User: Here is the target, a heme-binding protein from Hyphomicrobiales: MDEINYDDVRAAIEVTRSKAQEIGRAFSMAILDSGRNLIAFARLPGAPLGTIEAAQGKAYAAASLGMATQDIDPLVQPGAALYGMPQAHHHPFITFGGGIPFRRGGRLCGAVGVSGGSLDEDIAMATAAVRSLEQAD
And here is the starting nanobody: EVQLVESGGGLVQAGGSLRLFCAASGFTDSDGIWAWLRQAPGKRREWVALIAPDDAQFYADSVKDRFTISRDNAKNTVSLQMNSLKPEDTAIYFCARVERGGKFLWGQGTQVTVSS

Modelled complex:
């Protein structure tokens, strides 16, 4: 089955927490389904309040386009083809690195967003979560 | 190689309607996004509408409630229904596709001219 269950969510959160401990970061994390509905949210103690909305906005952007936010970001810069598109959403649409879609059987199932470190660190944490979600059966 | 070909452009009076089509040759995975962009004379190219893999649709404020993007996966096409057209909608309209991993595909454009 391609549907995400509770155990998949718990495993993804734990893998992300372990990665954050390795790099010395506190984070917020959001997992959304392909319809951009919230499945889970976690915030480690000490994660700045701004990470709460940022993690959700990154997951929202990645789920909306089926693309990692690091790949979306160049497309929405001044002069780029999709400039202005993030502002057309009624929800936070955040294109900084750290939002990554996840797939099962080639089908988009949702996205993870992480905020709390550098952009590279957020990408690394989100990647760990996505690998866990894509490996689960 | 994959090519995107737009059609359906032309001359139309203000208040009228027009439907643009875009077909992909030799495509492609189902997880890509389709977009329509336009470039008016003397202006930069701007996005107009986008349809995501789950069929969620997004529109620039200037066309919201007047334009509708839709796709037909069986025919590997996307279309743009343009209603209540205004002279400021005059532009070359481009079809675009962004595939998983960020590969960007671009059409040659079709001219839409809206007379007052």
């Amino acid at each position: 089955m391609d549907e995400i269950n509770y155990d998949d969510v718990r495993a993804a959160i734990e893998v992300t927490r372990s990665k954050a401990q390795e790099i010395g970061r506190a984070f917020s994390m959001a997992i959304l389904d392909s319809g951009r509905n919230l499945i889970a949210f976690a915030r480690l103690p000490g994660a700045p309040l701004g990470t709460i909305e940022a993690a959700q906005g990154k997951a929202y952007a990645a789920a909306s386009l089926g693309m990692a936010t690091q790949d979306i970001d160049p497309l929405v810069q001044p002069g780029a083809a999709l400039y202005g598109m993030p502002q057309a959403h009624h929800h936070p649409f955040i294109t900084f690195g750290g939002g990554i879609p996840f797939r099962r059987g080639g089908r988009l199932c949702g996205a993870v967003g992480v905020s709390g470190g550098s952009l590279d660190e957020d990408i690394a944490m989100a990647t760990a979560a996505v690998r866990s979600l894509e490996q689960a059966d | 190689e994959v090519q995107l070909v737009e059609s359906g452009g032309g001359l139309v009076q203000a208040g009228g309607s027009l439907r643009l089509f875009c077909a992909a040759s030799g495509f492609t995975d189902s997880d890509g996004i389709w977009a329509w962009l336009r470039q008016a004379p003397g202006k930069r190219r701007e996005w107009v509408a986008l349809i995501a893999p789950d069929d969620a649709q997004f529109y620039a404020d200037s066309v919201k409630d007047r334009f509708t993007i839709s796709r037909d996966n069986a025919k590997n096409t996307v279309s743009l229904q343009m209603n209540s057209l205004k002279p400021e909608d005059t532009a070359i309209y481009f079809c675009a596709r962004v595939e998983r991993g960020g590969k960007f595909l671009w059409g040659q454009g079709t001219q839409v001219t809206v007379s007052s």
Where do they meet?

Advisor: The target's site combines helix residues, including S64, L65, L75, M85 and A88, with loop residues such as M67, A81, L82 and H89, and with R103 on a strand. The nanobody covers it with its three CDR loops and some framework. Numbering is sequential along each chain, not an antibody scheme. All structures and binding effects here are computed, not measured.

User: Does swapping the binder's W to V at position 34 gain or lose affinity?

Advisor: It gains predicted affinity and becomes the current lead. Neither side chain at this CDR1 position steadily touches the target, so the effect is probably indirect. Binder P53 now rests against target L65 and L108, and binder D54 hydrogen-bonds to target S34, while binder W47 lets go of target G84.

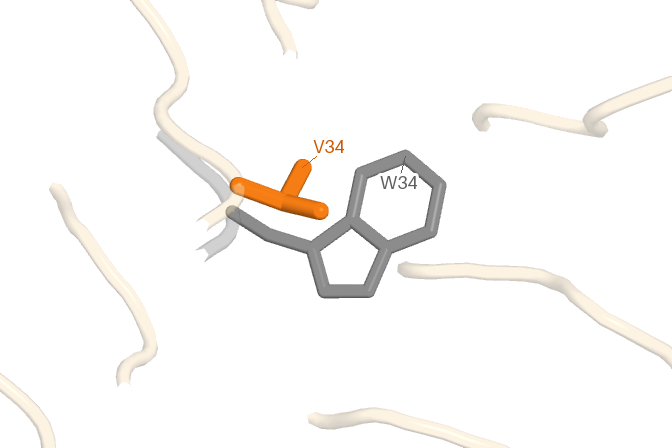
W to V at position 34, with no target residue near enough to draw; close-ups show old side chains in gray, new ones in orange and target residues in blue. Throughout, dashed lines are the polar contacts of just the one model drawn; the description keeps to bonds found in a majority of the models.

User: Does F to A at position 104 hurt or help?

Advisor: It hurts predicted binding, so F stays. This CDR3 ring lies against target L75, A81 and L82, whereas A makes no lasting contact, suggesting that the greasy patch needs a longer hydrophobic partner. Binder P53 also loses target L108, and binder D54 its hydrogen bond.

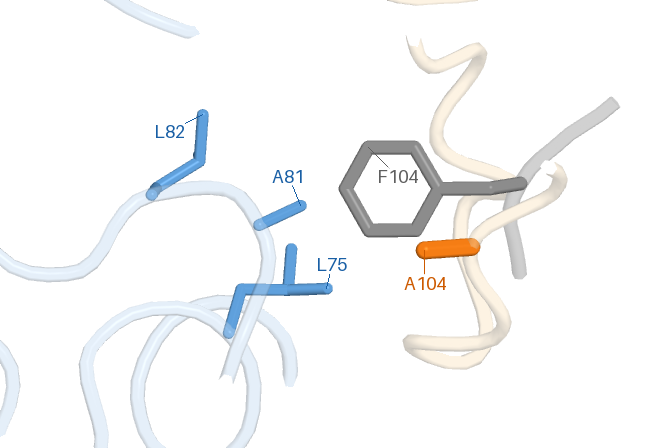
F to A at position 104, beside target L75, A81 and L82.

User: Is affinity lost with E to D at position 99, R to Q at 100 and F to Y at 104?

Advisor: Yes, the predicted loss is large. In the current lead's CDR3, E99 grazes target M67, R100 leans on target R103 despite their like charges, and F104 covers the hydrophobic patch. The variant has no reliable placement, so its contacts cannot identify a culprit.

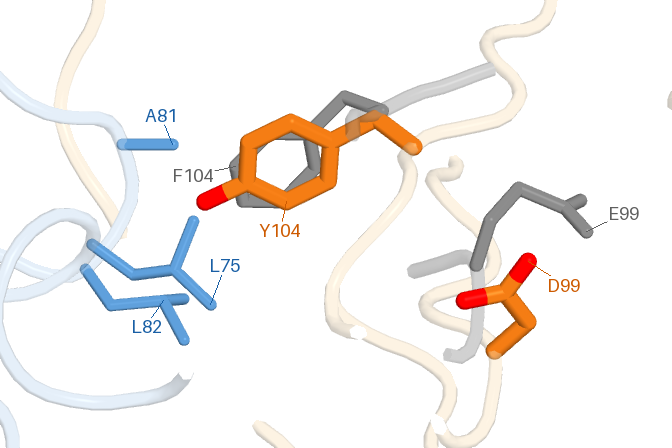
F to Y at position 104 and E to D at 99, with target L75, A81 and L82.

User: Is the target held more firmly with L to A at position 50, F to M at 58 and F to W at 104?

Advisor: No, far less firmly in the model, and the binder shifts. In CDR2, position 50 gives up target L82 and merely brushes M85, while 58 keeps target H89. W104 moves from the patch to target M67. Binder D54 gains a salt bridge to target R36, but the hydrophobic fit is probably disrupted, with no single swap separable as the cause.

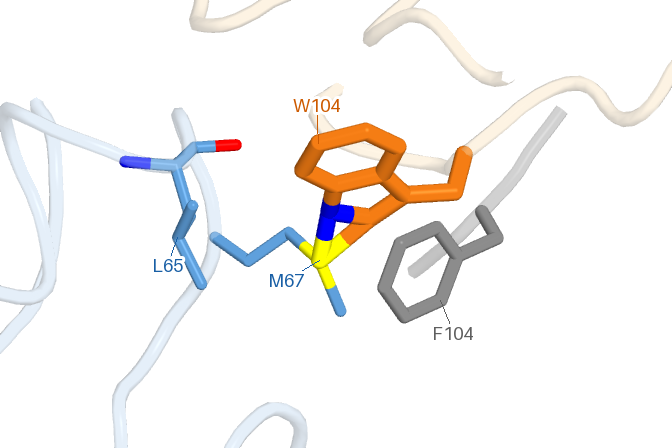
F to W at position 104 near target L65 and M67, with the old binder laid onto the new pose.

User: Does A to L at position 56 gain or lose affinity?

Advisor: It gains predicted affinity and becomes the current lead. In CDR2, A hardly reaches target R36 and S64, while L settles against both, plausibly filling a gap. Binder W47 regains target G84 and binder F58 picks up target F93, although binder D54 loses its hydrogen bond.

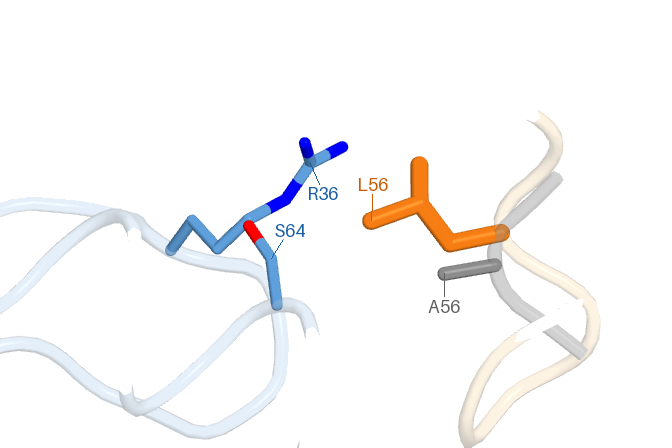
A to L at position 56, beside target R36 and S64.

User: Do I to M at position 33, P to I at 53 and F to Q at 58 hurt or help?

Advisor: They hurt predicted binding greatly. Position 33 keeps target L65 but loses M67, and 53 keeps target L108 but loses L65. Polar Q58 touches target A88 and H89, abandoning M85 and F93. Thinner hydrophobic packing may explain the result, though the swaps cannot be judged separately.

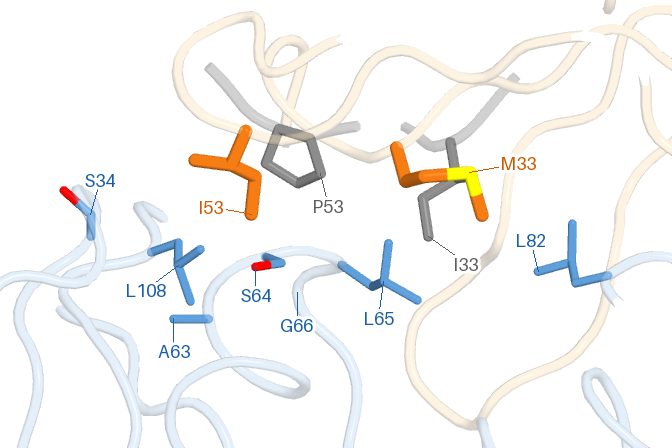
P to I at position 53 and I to M at 33, with target residues including L65, L82 and L108.

User: Is affinity lost with F to Y at position 58, Y to R at 59 and F to R at 104?

Advisor: Yes, predicted affinity falls sharply, and no dependable pose emerges. In the current lead, F58 sits against target M85, H89 and F93, neighbouring Y59 skims target A88, and F104 covers its patch. A charge on that greasy patch could be costly, but this variant does not isolate it.

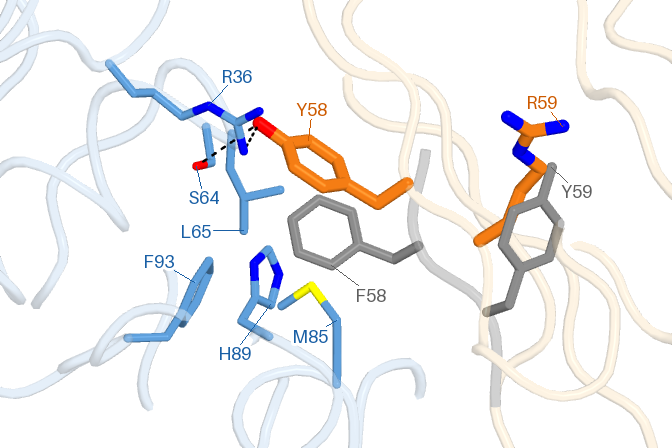
F to Y at position 58 and Y to R at 59, with target residues including M85, H89 and F93.

User: Does L to Y at position 56 hold the target more firmly?

Advisor: No, less firmly in the model, so L stays. Y still touches target R36 and S64 and adds a hydrogen bond to H89, but binder W47 loses target G84. The ring may be too bulky for a spot that suits L.

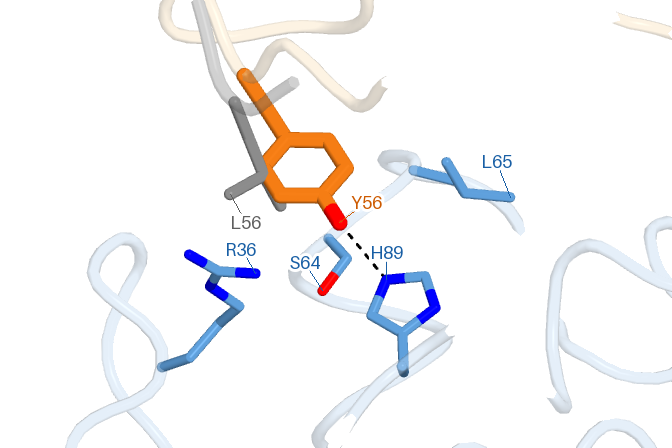
L to Y at position 56, with target R36, S64, L65 and H89.

User: Do P to E at position 53, F to K at 58 and Y to R at 59 gain or lose affinity?

Advisor: They lose much predicted affinity, and the binder sits differently. E53 leaves target L65 and L108, K58 trades target M85, H89 and F93 for Q87, and R59 makes no stable contact. Together, these charges seem ill suited to a largely nonpolar surface.

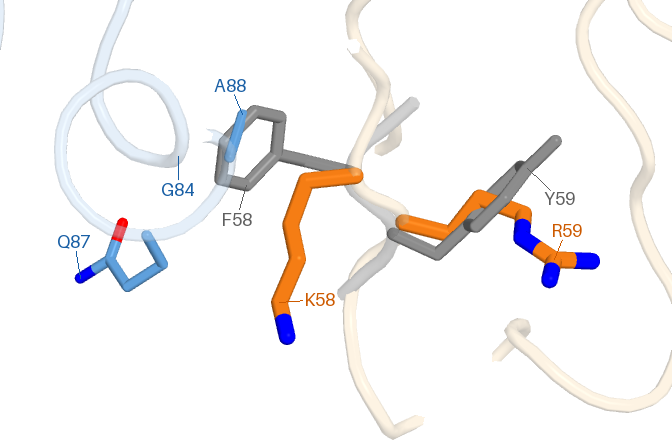
F to K at position 58 and Y to R at 59 near target G84, Q87 and A88, with the old binder laid onto the new pose.

User: Does D to L at position 54 hurt or help?

Advisor: Neither; predicted binding is about the same, and D stays. D only grazes target S34, while L rests against it. That closer fit brings no evident benefit, so this CDR2 position may be peripheral.

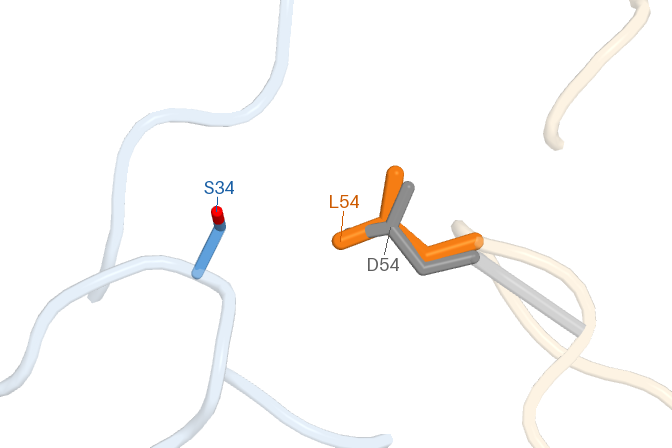
D to L at position 54, beside target S34.

User: Does G to Y at position 102 lose affinity?

Advisor: Yes, predicted affinity drops. This CDR3 glycine lightly touches target M67, D71 and L75, while Y presses on D71 and hydrogen-bonds to it. The contacts do not explain the loss; perhaps the loop needs glycine's backbone freedom.

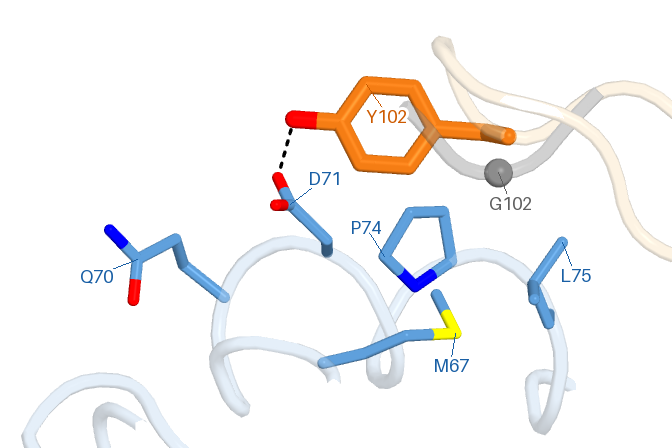
G to Y at position 102, with target residues including M67, D71 and L75.

User: Does G to M at position 102 hold the target more firmly?

Advisor: No, far less firmly in the model, even though M lies against target D71, P74 and L75. Both replacements add contact yet fare worse, suggesting that loop shape or clearance matters more here. G stays.

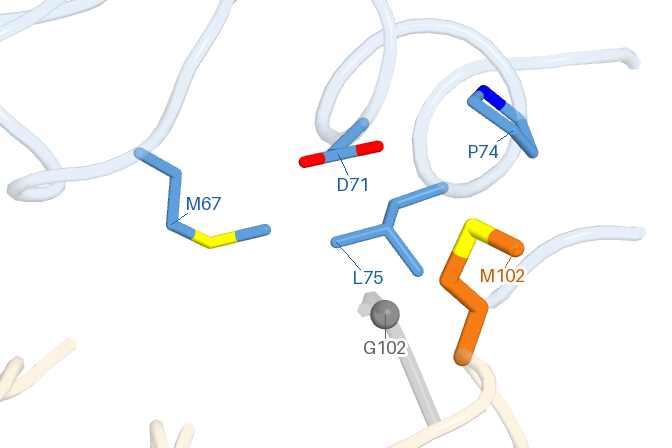
G to M at position 102, with target M67, D71, P74 and L75.

User: Does F to Y at position 58, on its own, gain or lose affinity?

Advisor: It loses predicted affinity. Y keeps target H89 and forms hydrogen bonds to R36 and S64, but gives up M85 and F93. The polar contacts apparently fail to repay the lost hydrophobic packing, so F stays.

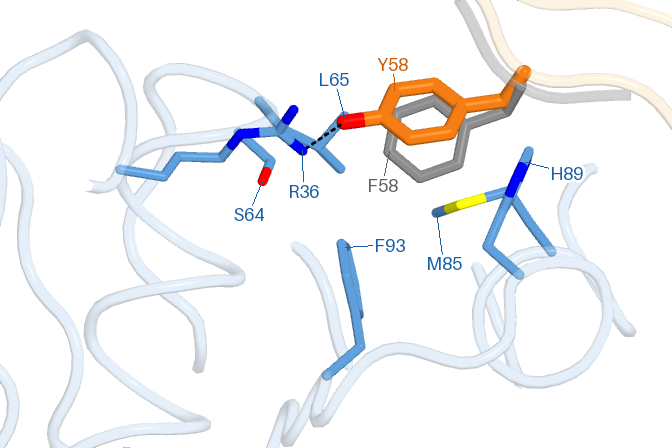
F to Y at position 58, with target residues including R36, S64, M85, H89 and F93.

User: Do I to Y at position 33, V to S at 98 and F to Q at 104 hurt or help?

Advisor: They hurt predicted binding severely, leaving no trustworthy pose. In the current lead, I33 touches target L65 and M67, V98 in CDR3 also touches M67, and F104 covers its patch. All these hydrophobic contacts receive more polar side chains, a plausible shared cause.

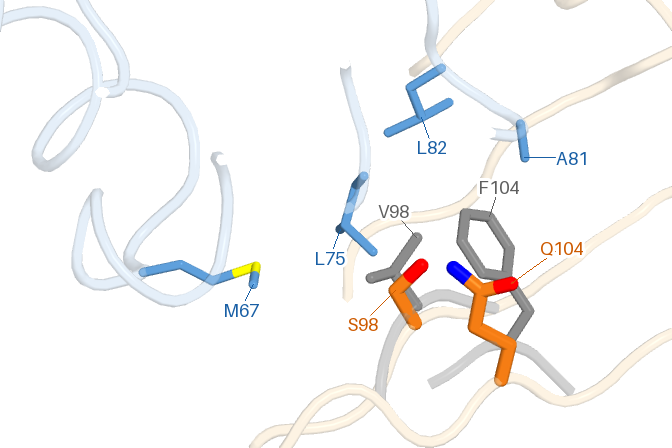
F to Q at position 104 and V to S at 98 near target M67, L75, A81 and L82, with the variant laid onto the earlier pose.

User: Is affinity lost with I to V at position 33, E to Q at 99 and F to I at 104?

Advisor: No, predicted affinity rises, and this becomes the current lead. V33 keeps target L65 but loses M67, which the previously detached position 99 now brushes. I104 retains only target L75. Positions 33 and 104 stay hydrophobic, but the contacts do not explain the gain, and no swap can take sole credit.

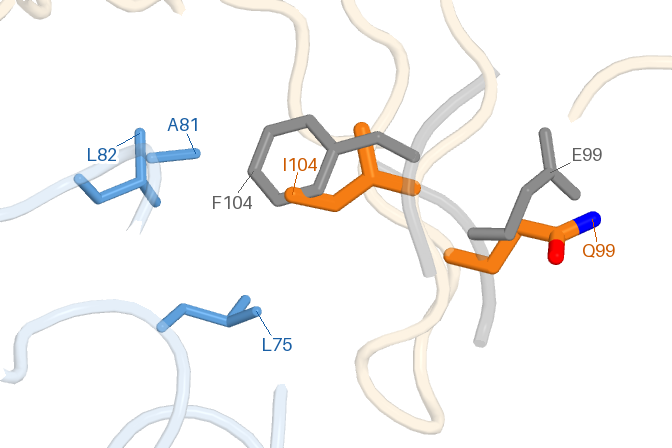
F to I at position 104 and E to Q at 99, with target L75, A81 and L82.

User: Which design is best overall?

Advisor: That last variant, with a confidently modelled interface and far better predicted binding than the start. It carries I to V at position 33, W to V at 34, A to L at 56, E to Q at 99 and F to I at 104.
Its sequence is: EVQLVESGGGLVQAGGSLRLFCAASGFTDSDGVVAWLRQAPGKRREWVALIAPDDLQFYADSVKDRFTISRDNAKNTVSLQMNSLKPEDTAIYFCARVQRGGKILWGQGTQVTVSS

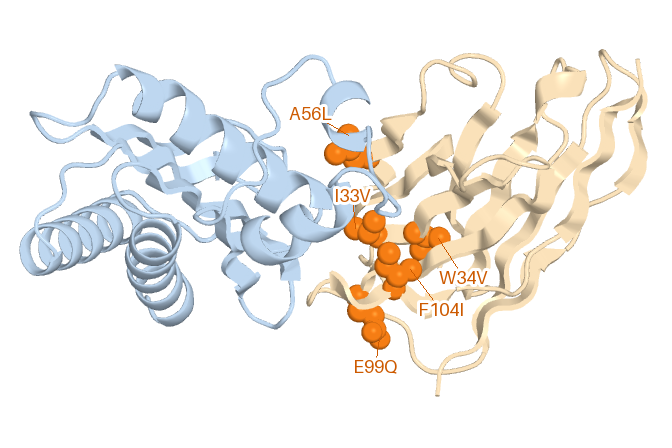
The final complex, with the target in pale blue, the binder in pale orange and side chains that differ from the start as orange spheres.

User: What does this target want from a binder?

Advisor: The predictions favor a mostly hydrophobic face. Binder V33, A52 and P53 surround target L65, while V98 meets target M67. Framework W47 and CDR2 L50 cover target L82, and framework L37 and W106 meet target A81, though these framework positions and A52 are never varied.

They also favor F at 58 against target M85, H89 and F93, a medium hydrophobe such as L at 56 against target R36 and S64, and a substantial nonpolar residue such as I or F at 104 against target L75. V is preferred over W at 34, G is best kept at 102, and 54 accepts D or L.

They disfavor shrinking 104 to A, enlarging 102, and combinations that put polar or charged groups on the hydrophobic contacts. Y at 56, 58 or 102 adds hydrogen bonding yet lowers predicted affinity, so a new polar contact is no reason to sacrifice fit.